User: An arginine juts from a helix beside an exposed strand edge on my target, an Asp23/Gls24 family envelope stress response protein from Pseudarthrobacter. How does my 63-residue minibinder meet that site?

Target: MTEALVPQPGRTQVPAGLAAQLQEAVLAVDGVSATYPARPLRQVMAAVAKEPVPHIDVVPSDDGLRVTARIGVAADNGPDVARSVAGAIRSHLAPQPVQVHVVIVTMAPSGNG

Starting binder: MLLARARVRRGGIVRDFELHRIVDGGRTRYLLTERRIDLALEDIIEQPVAREAEAFRHFRQAQ

Folding the sequences together gives this model.
């Protein structure tokens, strides 16, 4: 697993498997109960390519990567969990510049999680 | 439908609230969402805050 994004003039690529790696990192964050599939257009593209629908949406941008994670939270403080998710994503991709957007889709009080 | 938007800034965090009216199956519902934007990290955390009658109360408190 030595592939990483390297900024190159006129070419931006997302390594195969990065979304799956990020999904694992997100699910490992305390308080995260689930991840959810990317937006509908992404689902159509995955079906055409006959690939699994990614739960973490990774899109190249001029300054680096834009990452969107849709999560379920089982904790008392959803925003704190989401902040930890953003930190985990940023740490995984360091030193690659990244903009992280975390959407809390479901939230339940902390319990037997 | 977006009915209203309010922004509250405190230090390096912007809390951006949006009050939406949603028509679903002939019913009207209200949803207040919040985006917390960390200006230093450029992280955005989005969550639903309140639904139905509570959305109006929470929106007034955010202003």
């Amino acid at each position: 697993m030595t592939e990483a994004l390297v900024p190159q003039p006129g070419r931006t690529q997302v390594p195969a498997g990065l979304a799956a790696q990020l999904q694992e990192a997100v699910l490992a964050v305390d308080g995260v109960s689930a991840t959810y599939p990317a937006r509908p257009l992404r689902q159509v593209m995955a079906a055409v390519a006959k690939e699994p629908v990614p739960h973490i949406d990774v899109v190249p941008s001029d300054d680096g990567l834009r990452v969107t994670a849709r999560i379920g939270v089982a904790a008392d403080n959803g925003p704190d969990v989401a902040r930890s998710v953003a930190g985990a994503i940023r740490s995984h991709l360091a030193p690659q510049p990244v903009q992280v957007h975390v959407v809390i889709v479901t939230m339940a009080p902390s319990g037997n999680g | 439908m977006l009915l209203a938007r309010a922004r509250v800034r405190r230090g390096g965090i912007v809390r951006d609230f949006e009050l939406h009216r949603i028509v679903d199956g002939g019913r009207t519902r209200y949803l207040l969402t919040e985006r917390r934007i960390d200006l230093a990290l450029e992280d955005i955390i989005e969550q639903p805050v309140a639904r139905e009658a509570e959305a109006f109360r929470h929106f007034r408190q955010a202003q």

Expert: The structures and binding effects discussed here are all model predictions, not experimental findings. That arginine is the target's Arg83. The binder's fourth strand runs along the target's strand edge, with Ile44 and Glu46 making backbone hydrogen bonds to target Val100, Val102 and Ile104. Binder Ile45 rests against Ala82 and Arg83 on the target helix, and binder Asp43 forms a salt bridge with target Arg90. Every residue I name from 63 upward is the target's; lower numbers, and all replacements, are the binder's.

User: Tighter or looser binding after proline 48 to histidine?

Expert: Looser, by prediction. Pro48, on the fourth strand, only grazes target Ile104, and the mutant cannot be placed reliably on the target. Proline's rigidity may help shape the strand, but the contacts don't establish that. The starting design remains the parent, meaning the best so far and the base for new replacements.

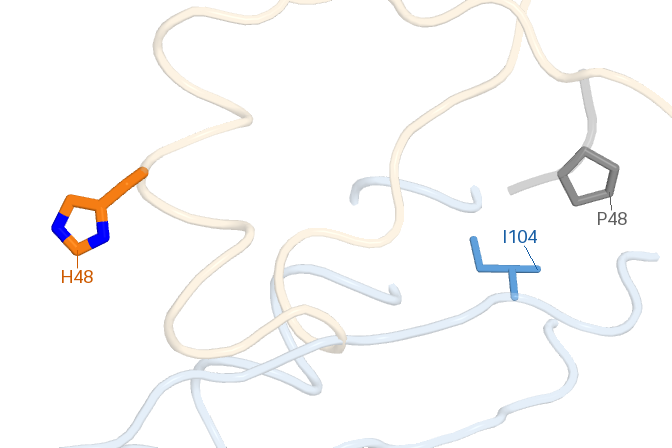
Proline 48 to histidine, overlaid on the parent's pose, with the old side chain gray, the new one orange and target Ile104 blue. The close-ups each come from a single predicted structure, whose polar contacts are dashed; the discussion ignores those that don't recur across predictions.

User: True or false: glutamate 42 to tyrosine, isoleucine 45 to threonine and glutamine 47 to arginine together strengthen binding.

Expert: False; predicted binding gets weaker. In the parent, loop residue Glu42 skims target Gln99 and Val100, Ile45 leans on the helix, and Gln47 lies against target Ile104. The mutant has no dependable pose. A more polar position 45 or a charge at 47 could spoil nonpolar packing, though neither is tested alone.

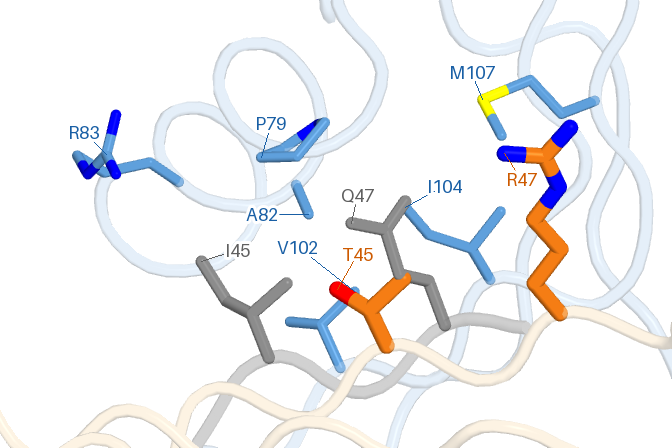
Isoleucine 45 to threonine and glutamine 47 to arginine, overlaid on the parent's pose near target Pro79, Ala82, Arg83 and Ile104.

User: Would you keep or drop the mutant with alanine 40 to proline, glutamate 42 to proline and glutamine 47 to isoleucine?

Expert: Keep it; modelled binding improves greatly, and it becomes the parent. Ile47 touches target Pro79 as well as Ile104, plausibly filling a nonpolar patch between helix and strand. The prolines add no contacts, though they may stiffen the loop. On the third strand, Glu34 gains a salt bridge with target Arg83, while Arg36 leaves Pro79 and no longer sits near Arg83's like charge. The credit can't be divided among the replacements.

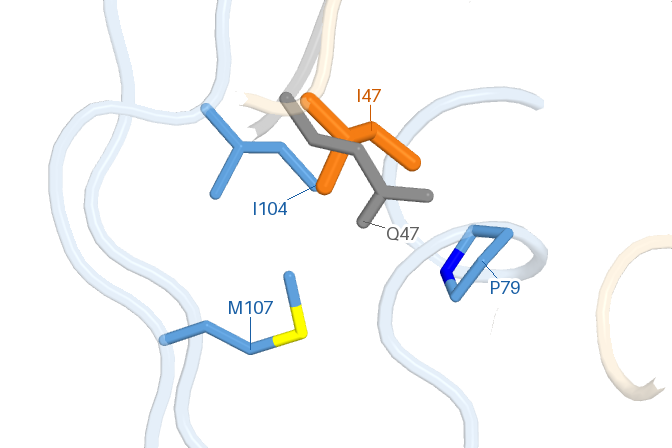
Glutamine 47 to isoleucine, with target Pro79, Ile104 and Met107.

User: If we change aspartate 24 to glutamate, does the binder hold on any differently?

Expert: Not really; the prediction matches the parent's. This second-strand position makes no lasting target contact with either acid, so the parent stays.

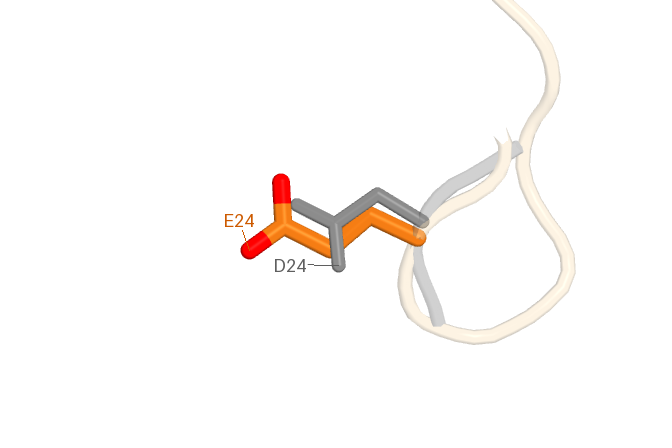
Aspartate 24 to glutamate, with no target residue close enough to draw.

User: Is leucine 2 to glutamine tolerated without loss of affinity?

Expert: Yes, with predicted affinity about unchanged. Neither the nonpolar nor the polar side chain engages the target from this first-strand position. The parent keeps Leu2.

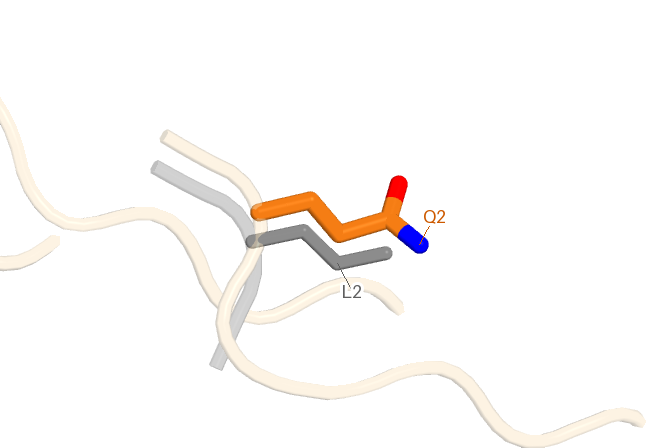
Leucine 2 to glutamine, with no target residue nearby.

User: Tighter or looser after phenylalanine 17 to leucine, leucine 41 to tyrosine and isoleucine 45 to glycine?

Expert: Looser, in the model. Loop residue Leu41 nestles against target Asp63, Pro97, Val98 and Gln99, whereas tyrosine keeps only Asp63 and Gln99. Gly45 has no side chain to cover Ala82 and Arg83, and Arg83 also loses a faint touch from binder Phe17 and a hydrogen bond from binder Ala62's backbone. Glycine is a plausible culprit, since it removes packing and tends to destabilize strands.

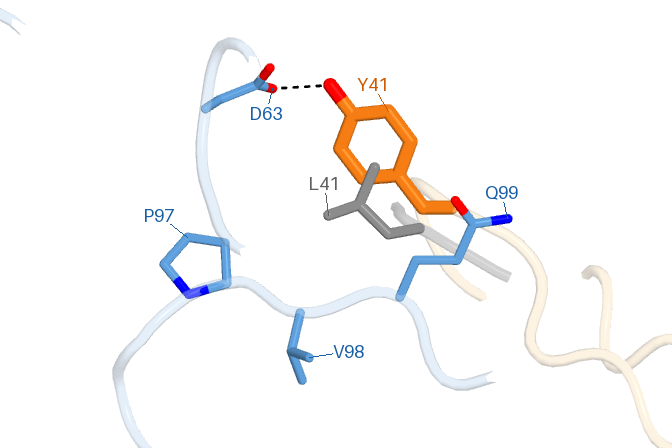
Leucine 41 to tyrosine, with target Asp63, Pro97, Val98 and Gln99.

User: True or false: glutamate 34 to arginine, leucine 41 to glutamine and isoleucine 47 to serine strengthen binding.

Expert: False; computed binding gets much weaker. Arg34 puts a positive charge beside target Arg83 where there was a salt bridge. Small, polar Ser47 loses Pro79 and scarcely reaches Ile104. Gln41 still contacts Val98 and Gln99, so charge repulsion and lost nonpolar packing look the likelier causes.

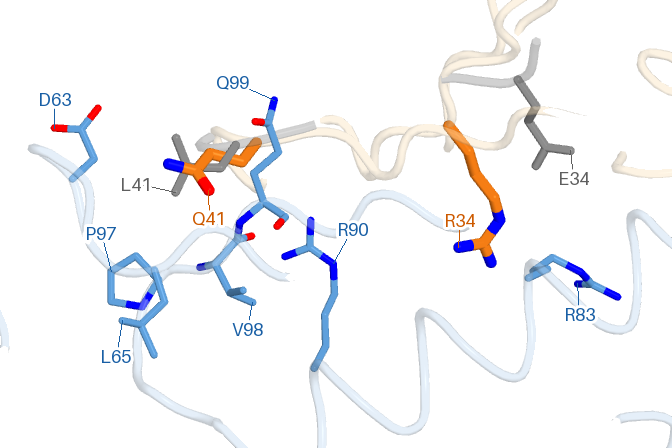
Leucine 41 to glutamine and glutamate 34 to arginine, with target Arg83, Arg90, Val98 and Gln99.

User: Would you keep histidine 58 to leucine or drop it?

Expert: Keep it; predicted binding improves by a large margin, making this the parent. From the binder's helix, His58 touches target Met107, while Leu58 touches both Met107 and Pro79. This single replacement earns the credit, probably because leucine suits those nonpolar side chains better than a polar ring does. The gain comes despite a lost hydrogen bond between binder Leu41's backbone and target Arg90.

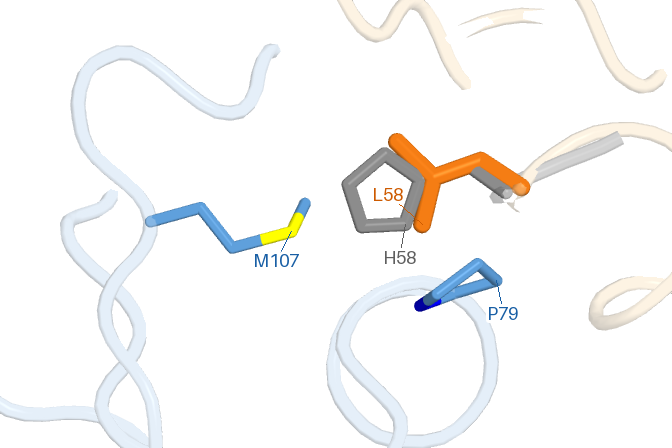
Histidine 58 to leucine, with target Pro79 and Met107.

User: If we put leucine 2 to glutamine into this parent, does its hold change?

Expert: Not really; it is expected to bind as before. Position 2 still has no steady contact with the target, and the replacement isn't carried forward.

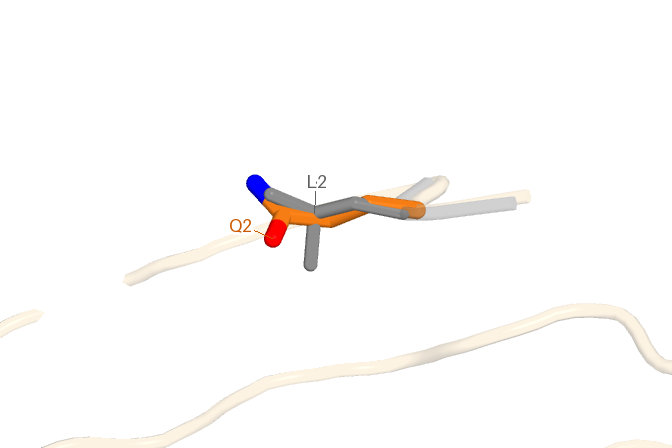
Leucine 2 to glutamine, with no target residue within drawing range.

User: Are glutamate 34 to arginine, aspartate 43 to asparagine and glutamine 61 to glutamate tolerated without loss of affinity?

Expert: No, predicted affinity falls sharply, and no trustworthy pose emerges. The parent's Glu34 and Asp43 pair with target Arg83 and Arg90; this mutant reverses one charge and erases the other. On the binder's helix, Gln61 touches target Asn77 and hydrogen-bonds to Asp76's backbone, where glutamate might be a poor substitute. Any of the three could contribute.

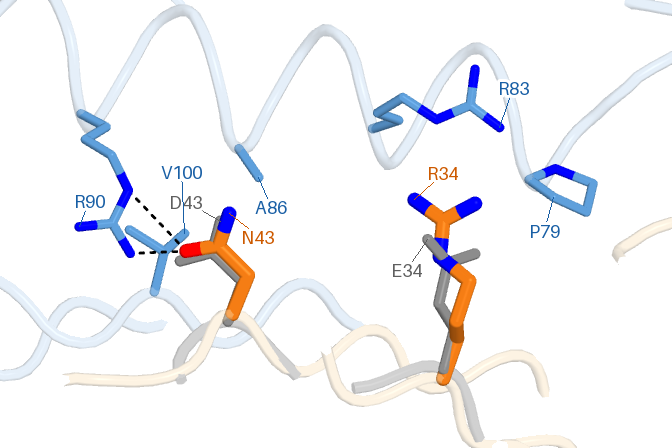
Aspartate 43 to asparagine and glutamate 34 to arginine, with target Arg83, Arg90 and Val100.

User: Tighter or looser after arginine 15 to isoleucine, leucine 41 to glycine, proline 42 to alanine and glutamate 46 to lysine?

Expert: Much looser, by prediction. Position 15, on the second strand, loses contact with target Arg83. Gly41 gives up leucine's packing, and Ala42 loses a backbone hydrogen bond to target Gln99. Lys46 preserves the strand pairing but not the contacts with target His101. These losses may add up, perhaps worsened by a floppier loop.

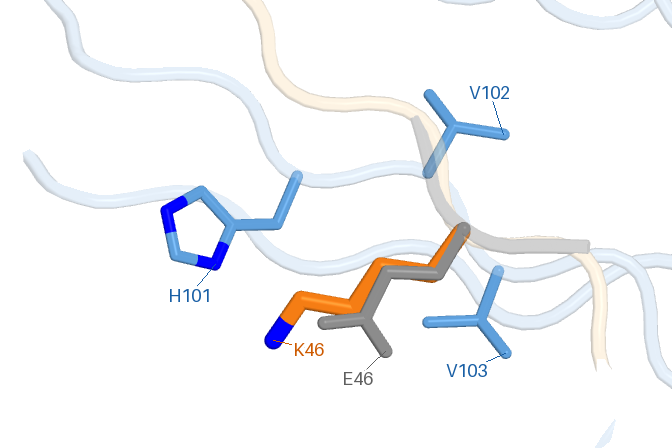
Glutamate 46 to lysine, with target His101, Val102 and Val103.

User: True or false: arginine 15 to leucine, proline 42 to leucine, isoleucine 45 to threonine and glutamate 46 to isoleucine strengthen binding.

Expert: False; modelled binding weakens. Leu15 touches target Arg83 without a like charge, and Leu42 keeps the backbone bond to Gln99. However, Thr45 no longer reaches Arg83, Ile46 trades its His101 contacts for Val103, and binder Leu58 slips off target Pro79. Thinner packing on the target helix may outweigh any relief from repulsion.

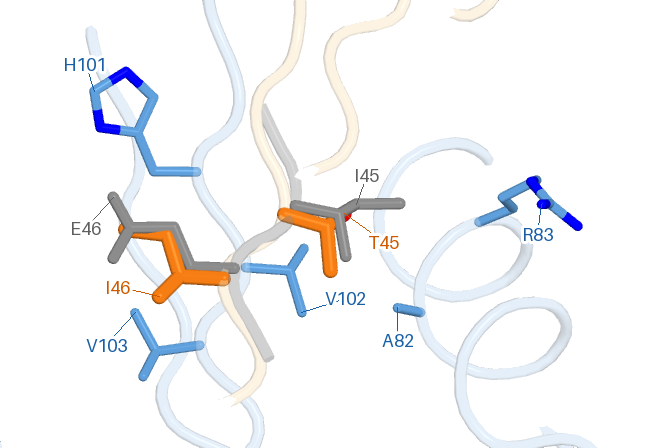
Glutamate 46 to isoleucine and isoleucine 45 to threonine, with target Ala82, Arg83, His101 and Val103.

User: Would you keep or drop proline 42 to isoleucine?

Expert: Either way; predicted binding hardly shifts, so the parent retains proline. Both residues hydrogen-bond to target Gln99 through the backbone, which may be why the side chain matters little.

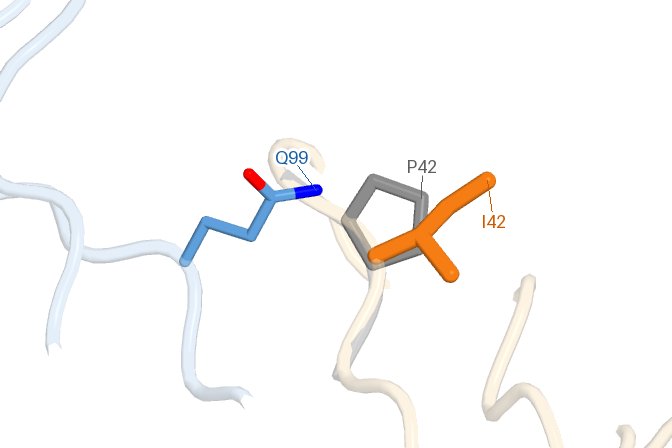
Proline 42 to isoleucine, with target Gln99.

User: If we swap in leucine 41 to glutamine, isoleucine 44 to valine and glutamate 46 to arginine, does the binder hold on differently?

Expert: Not really; computed binding is similar, and the parent stands. Gln41 loses target Pro97 but hydrogen-bonds to the backbones of Asp63 and Val98. Val44 keeps isoleucine's contacts, and Arg46 keeps the strand pairing while letting go of His101. Position 46's bond to that histidine therefore seems dispensable, unless the new loop bonds compensate.

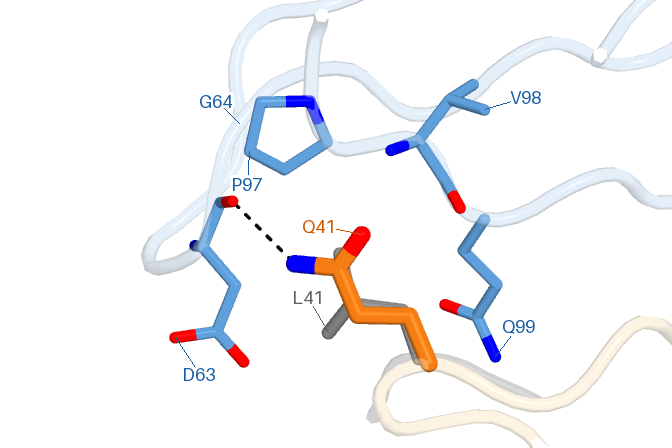
Leucine 41 to glutamine, with target Asp63, Pro97, Val98 and Gln99.

User: Is glutamate 46 to glutamine tolerated without loss of affinity?

Expert: Yes, expected affinity is essentially unchanged. The amide still touches and hydrogen-bonds to target His101, and the backbone still pairs with Val102 and Ile104. A negative charge appears unnecessary here, though the parent keeps Glu46.

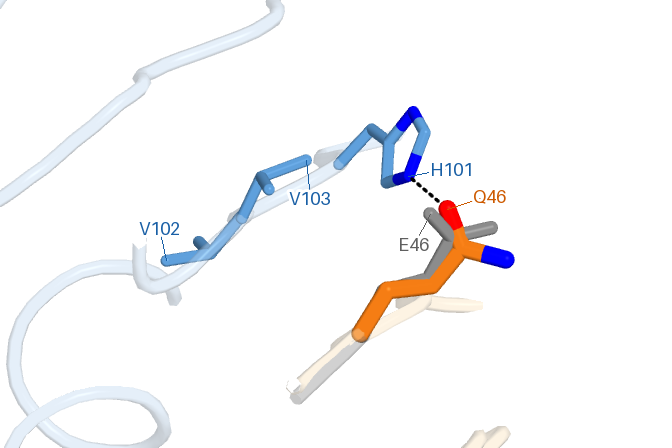
Glutamate 46 to glutamine, with target His101, Val102 and Val103.

User: Tighter or looser after methionine 1 to glycine, phenylalanine 17 to leucine, leucine 41 to valine and arginine 51 to asparagine?

Expert: Tighter, the model predicts, and all four pass into the new parent. The contacts don't explain why. Positions 1 and 51 have no steady target contact before or after, Leu17 loses a glancing touch on Arg83, and Val41 keeps only Gln99 among leucine's target partners.

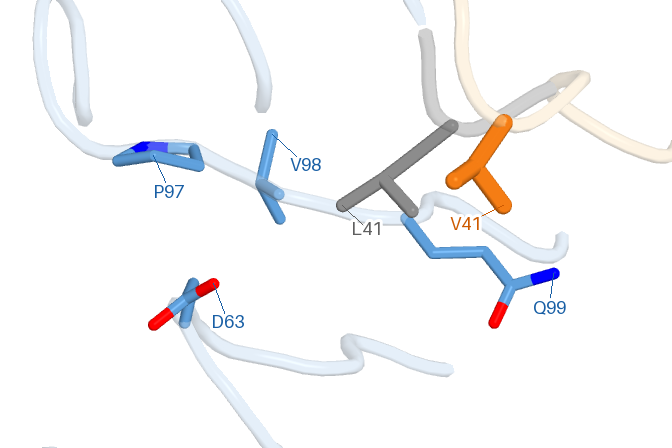
Leucine 41 to valine, with target Asp63, Pro97, Val98 and Gln99.

User: True or false: glutamate 34 to methionine, leucine 39 to methionine, proline 42 to lysine and isoleucine 45 to alanine strengthen binding.

Expert: False; predicted binding gets far weaker. Met34 lies against target Pro79, giving up the salt bridge to Arg83, and Ala45 merely brushes Ala82 and Val102. In the loop, Met39 keeps leucine's contact with target Arg90, and Lys42 makes only light contacts. Removing two of Arg83's partners at once is the likeliest explanation.

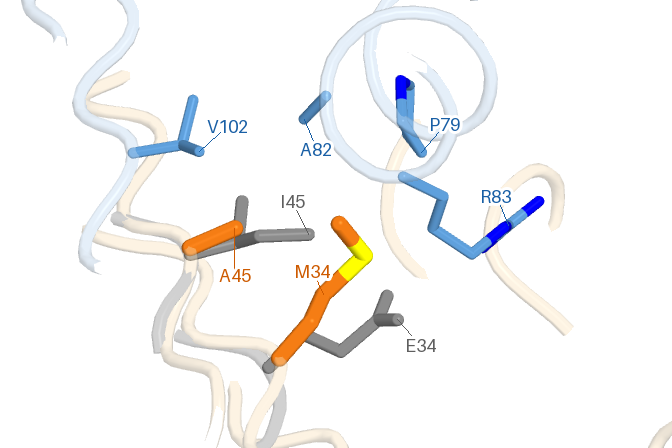
Glutamate 34 to methionine and isoleucine 45 to alanine, with target Pro79, Ala82, Arg83 and Val102.

User: Would you keep or drop the mutant with arginine 15 to methionine, glutamate 34 to methionine, isoleucine 45 to methionine and isoleucine 47 to arginine?

Expert: Drop it; modelled binding suffers badly, and its placement is uncertain. The parent's Arg15, Glu34 and Ile45 all touch target Arg83, and methionine cannot supply Glu34's salt bridge. Arg47 also brings a charge to where isoleucine meets target Pro79 and Ile104, so both patches may be disturbed.

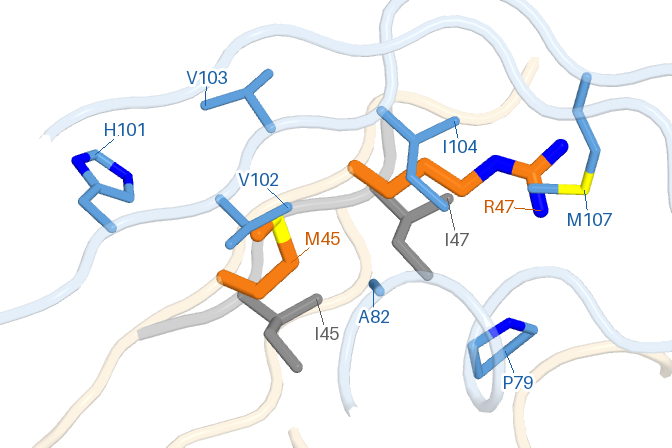
Isoleucine 45 to methionine and isoleucine 47 to arginine, overlaid on the parent's pose near target Pro79, Ala82, Val102 and Ile104.

User: If we swap in aspartate 43 to glutamate, isoleucine 44 to threonine and isoleucine 45 to valine, does the hold change?

Expert: Yes, its predicted grip weakens, so the parent stays. Glu43 keeps the salt bridge with target Arg90 but trades aspartate's contacts with Val100 for packing against Ala86. Thr44 preserves the strand pairing, while the shorter Val45 loses Arg83. Binder Leu39 also parts from Arg90, and Ala62 loses its bond to Arg83. New contacts from binder Pro42 apparently fail to compensate, suggesting that side-chain length matters along this strand.

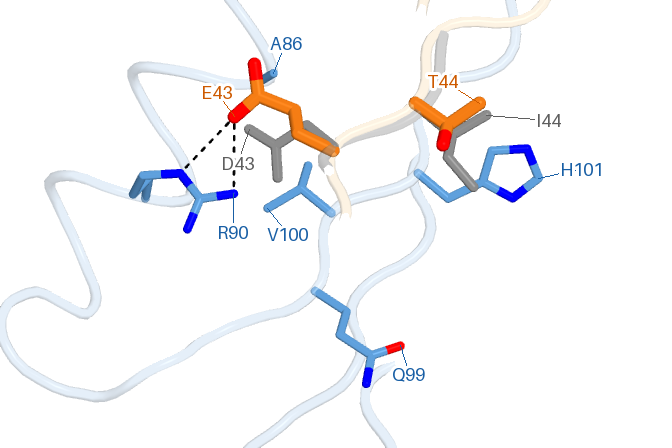
Isoleucine 44 to threonine and aspartate 43 to glutamate, with target Ala86, Arg90, Val100 and His101.

User: Which design is best overall?

Expert: The current parent, predicted to bind far better than the start, with a confidently modelled interface. Its replacements give it Gly1, Leu17, Pro40, Val41, Pro42, Ile47, Asn51 and Leu58.

Final binder: GLLARARVRRGGIVRDLELHRIVDGGRTRYLLTERRIDLPVPDIIEIPVANEAEAFRLFRQAQ

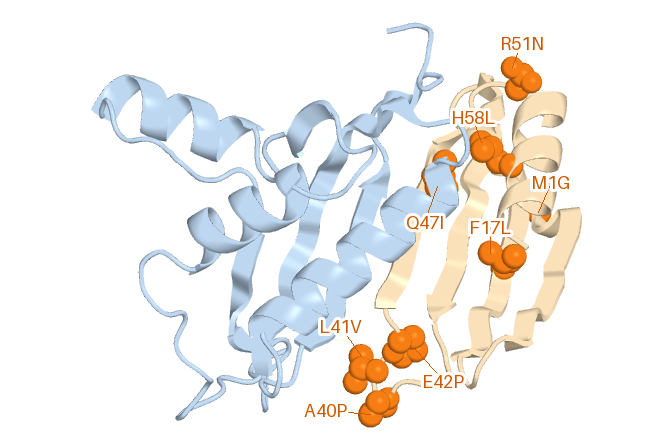
The whole final complex, target pale blue and binder pale orange, with side chains that differ from the start as orange spheres.

User: What does this target want from a binder?

Expert: The predictions favor a strand that pairs with target Val100, Val102 and Ile104 through the backbone of binder positions 44 and 46, whose side chains have some freedom. They favor nonpolar side chains around target Pro79: isoleucine at 47, reaching Ile104, and leucine at 58, reaching Met107. That leucine is the only gain traced to a single replacement.

Along the target helix, they favor glutamate at 34 for Arg83, aspartate at 43 for Arg90, and isoleucine at 45 across Ala82 and Arg83. Every mutant altering one of these fares worse, although always alongside other replacements. Loop positions 41 and 42 are more accommodating. The predictions argue against losing the acid at 34, shrinking Ile45, or putting a charged or small polar side chain at 47.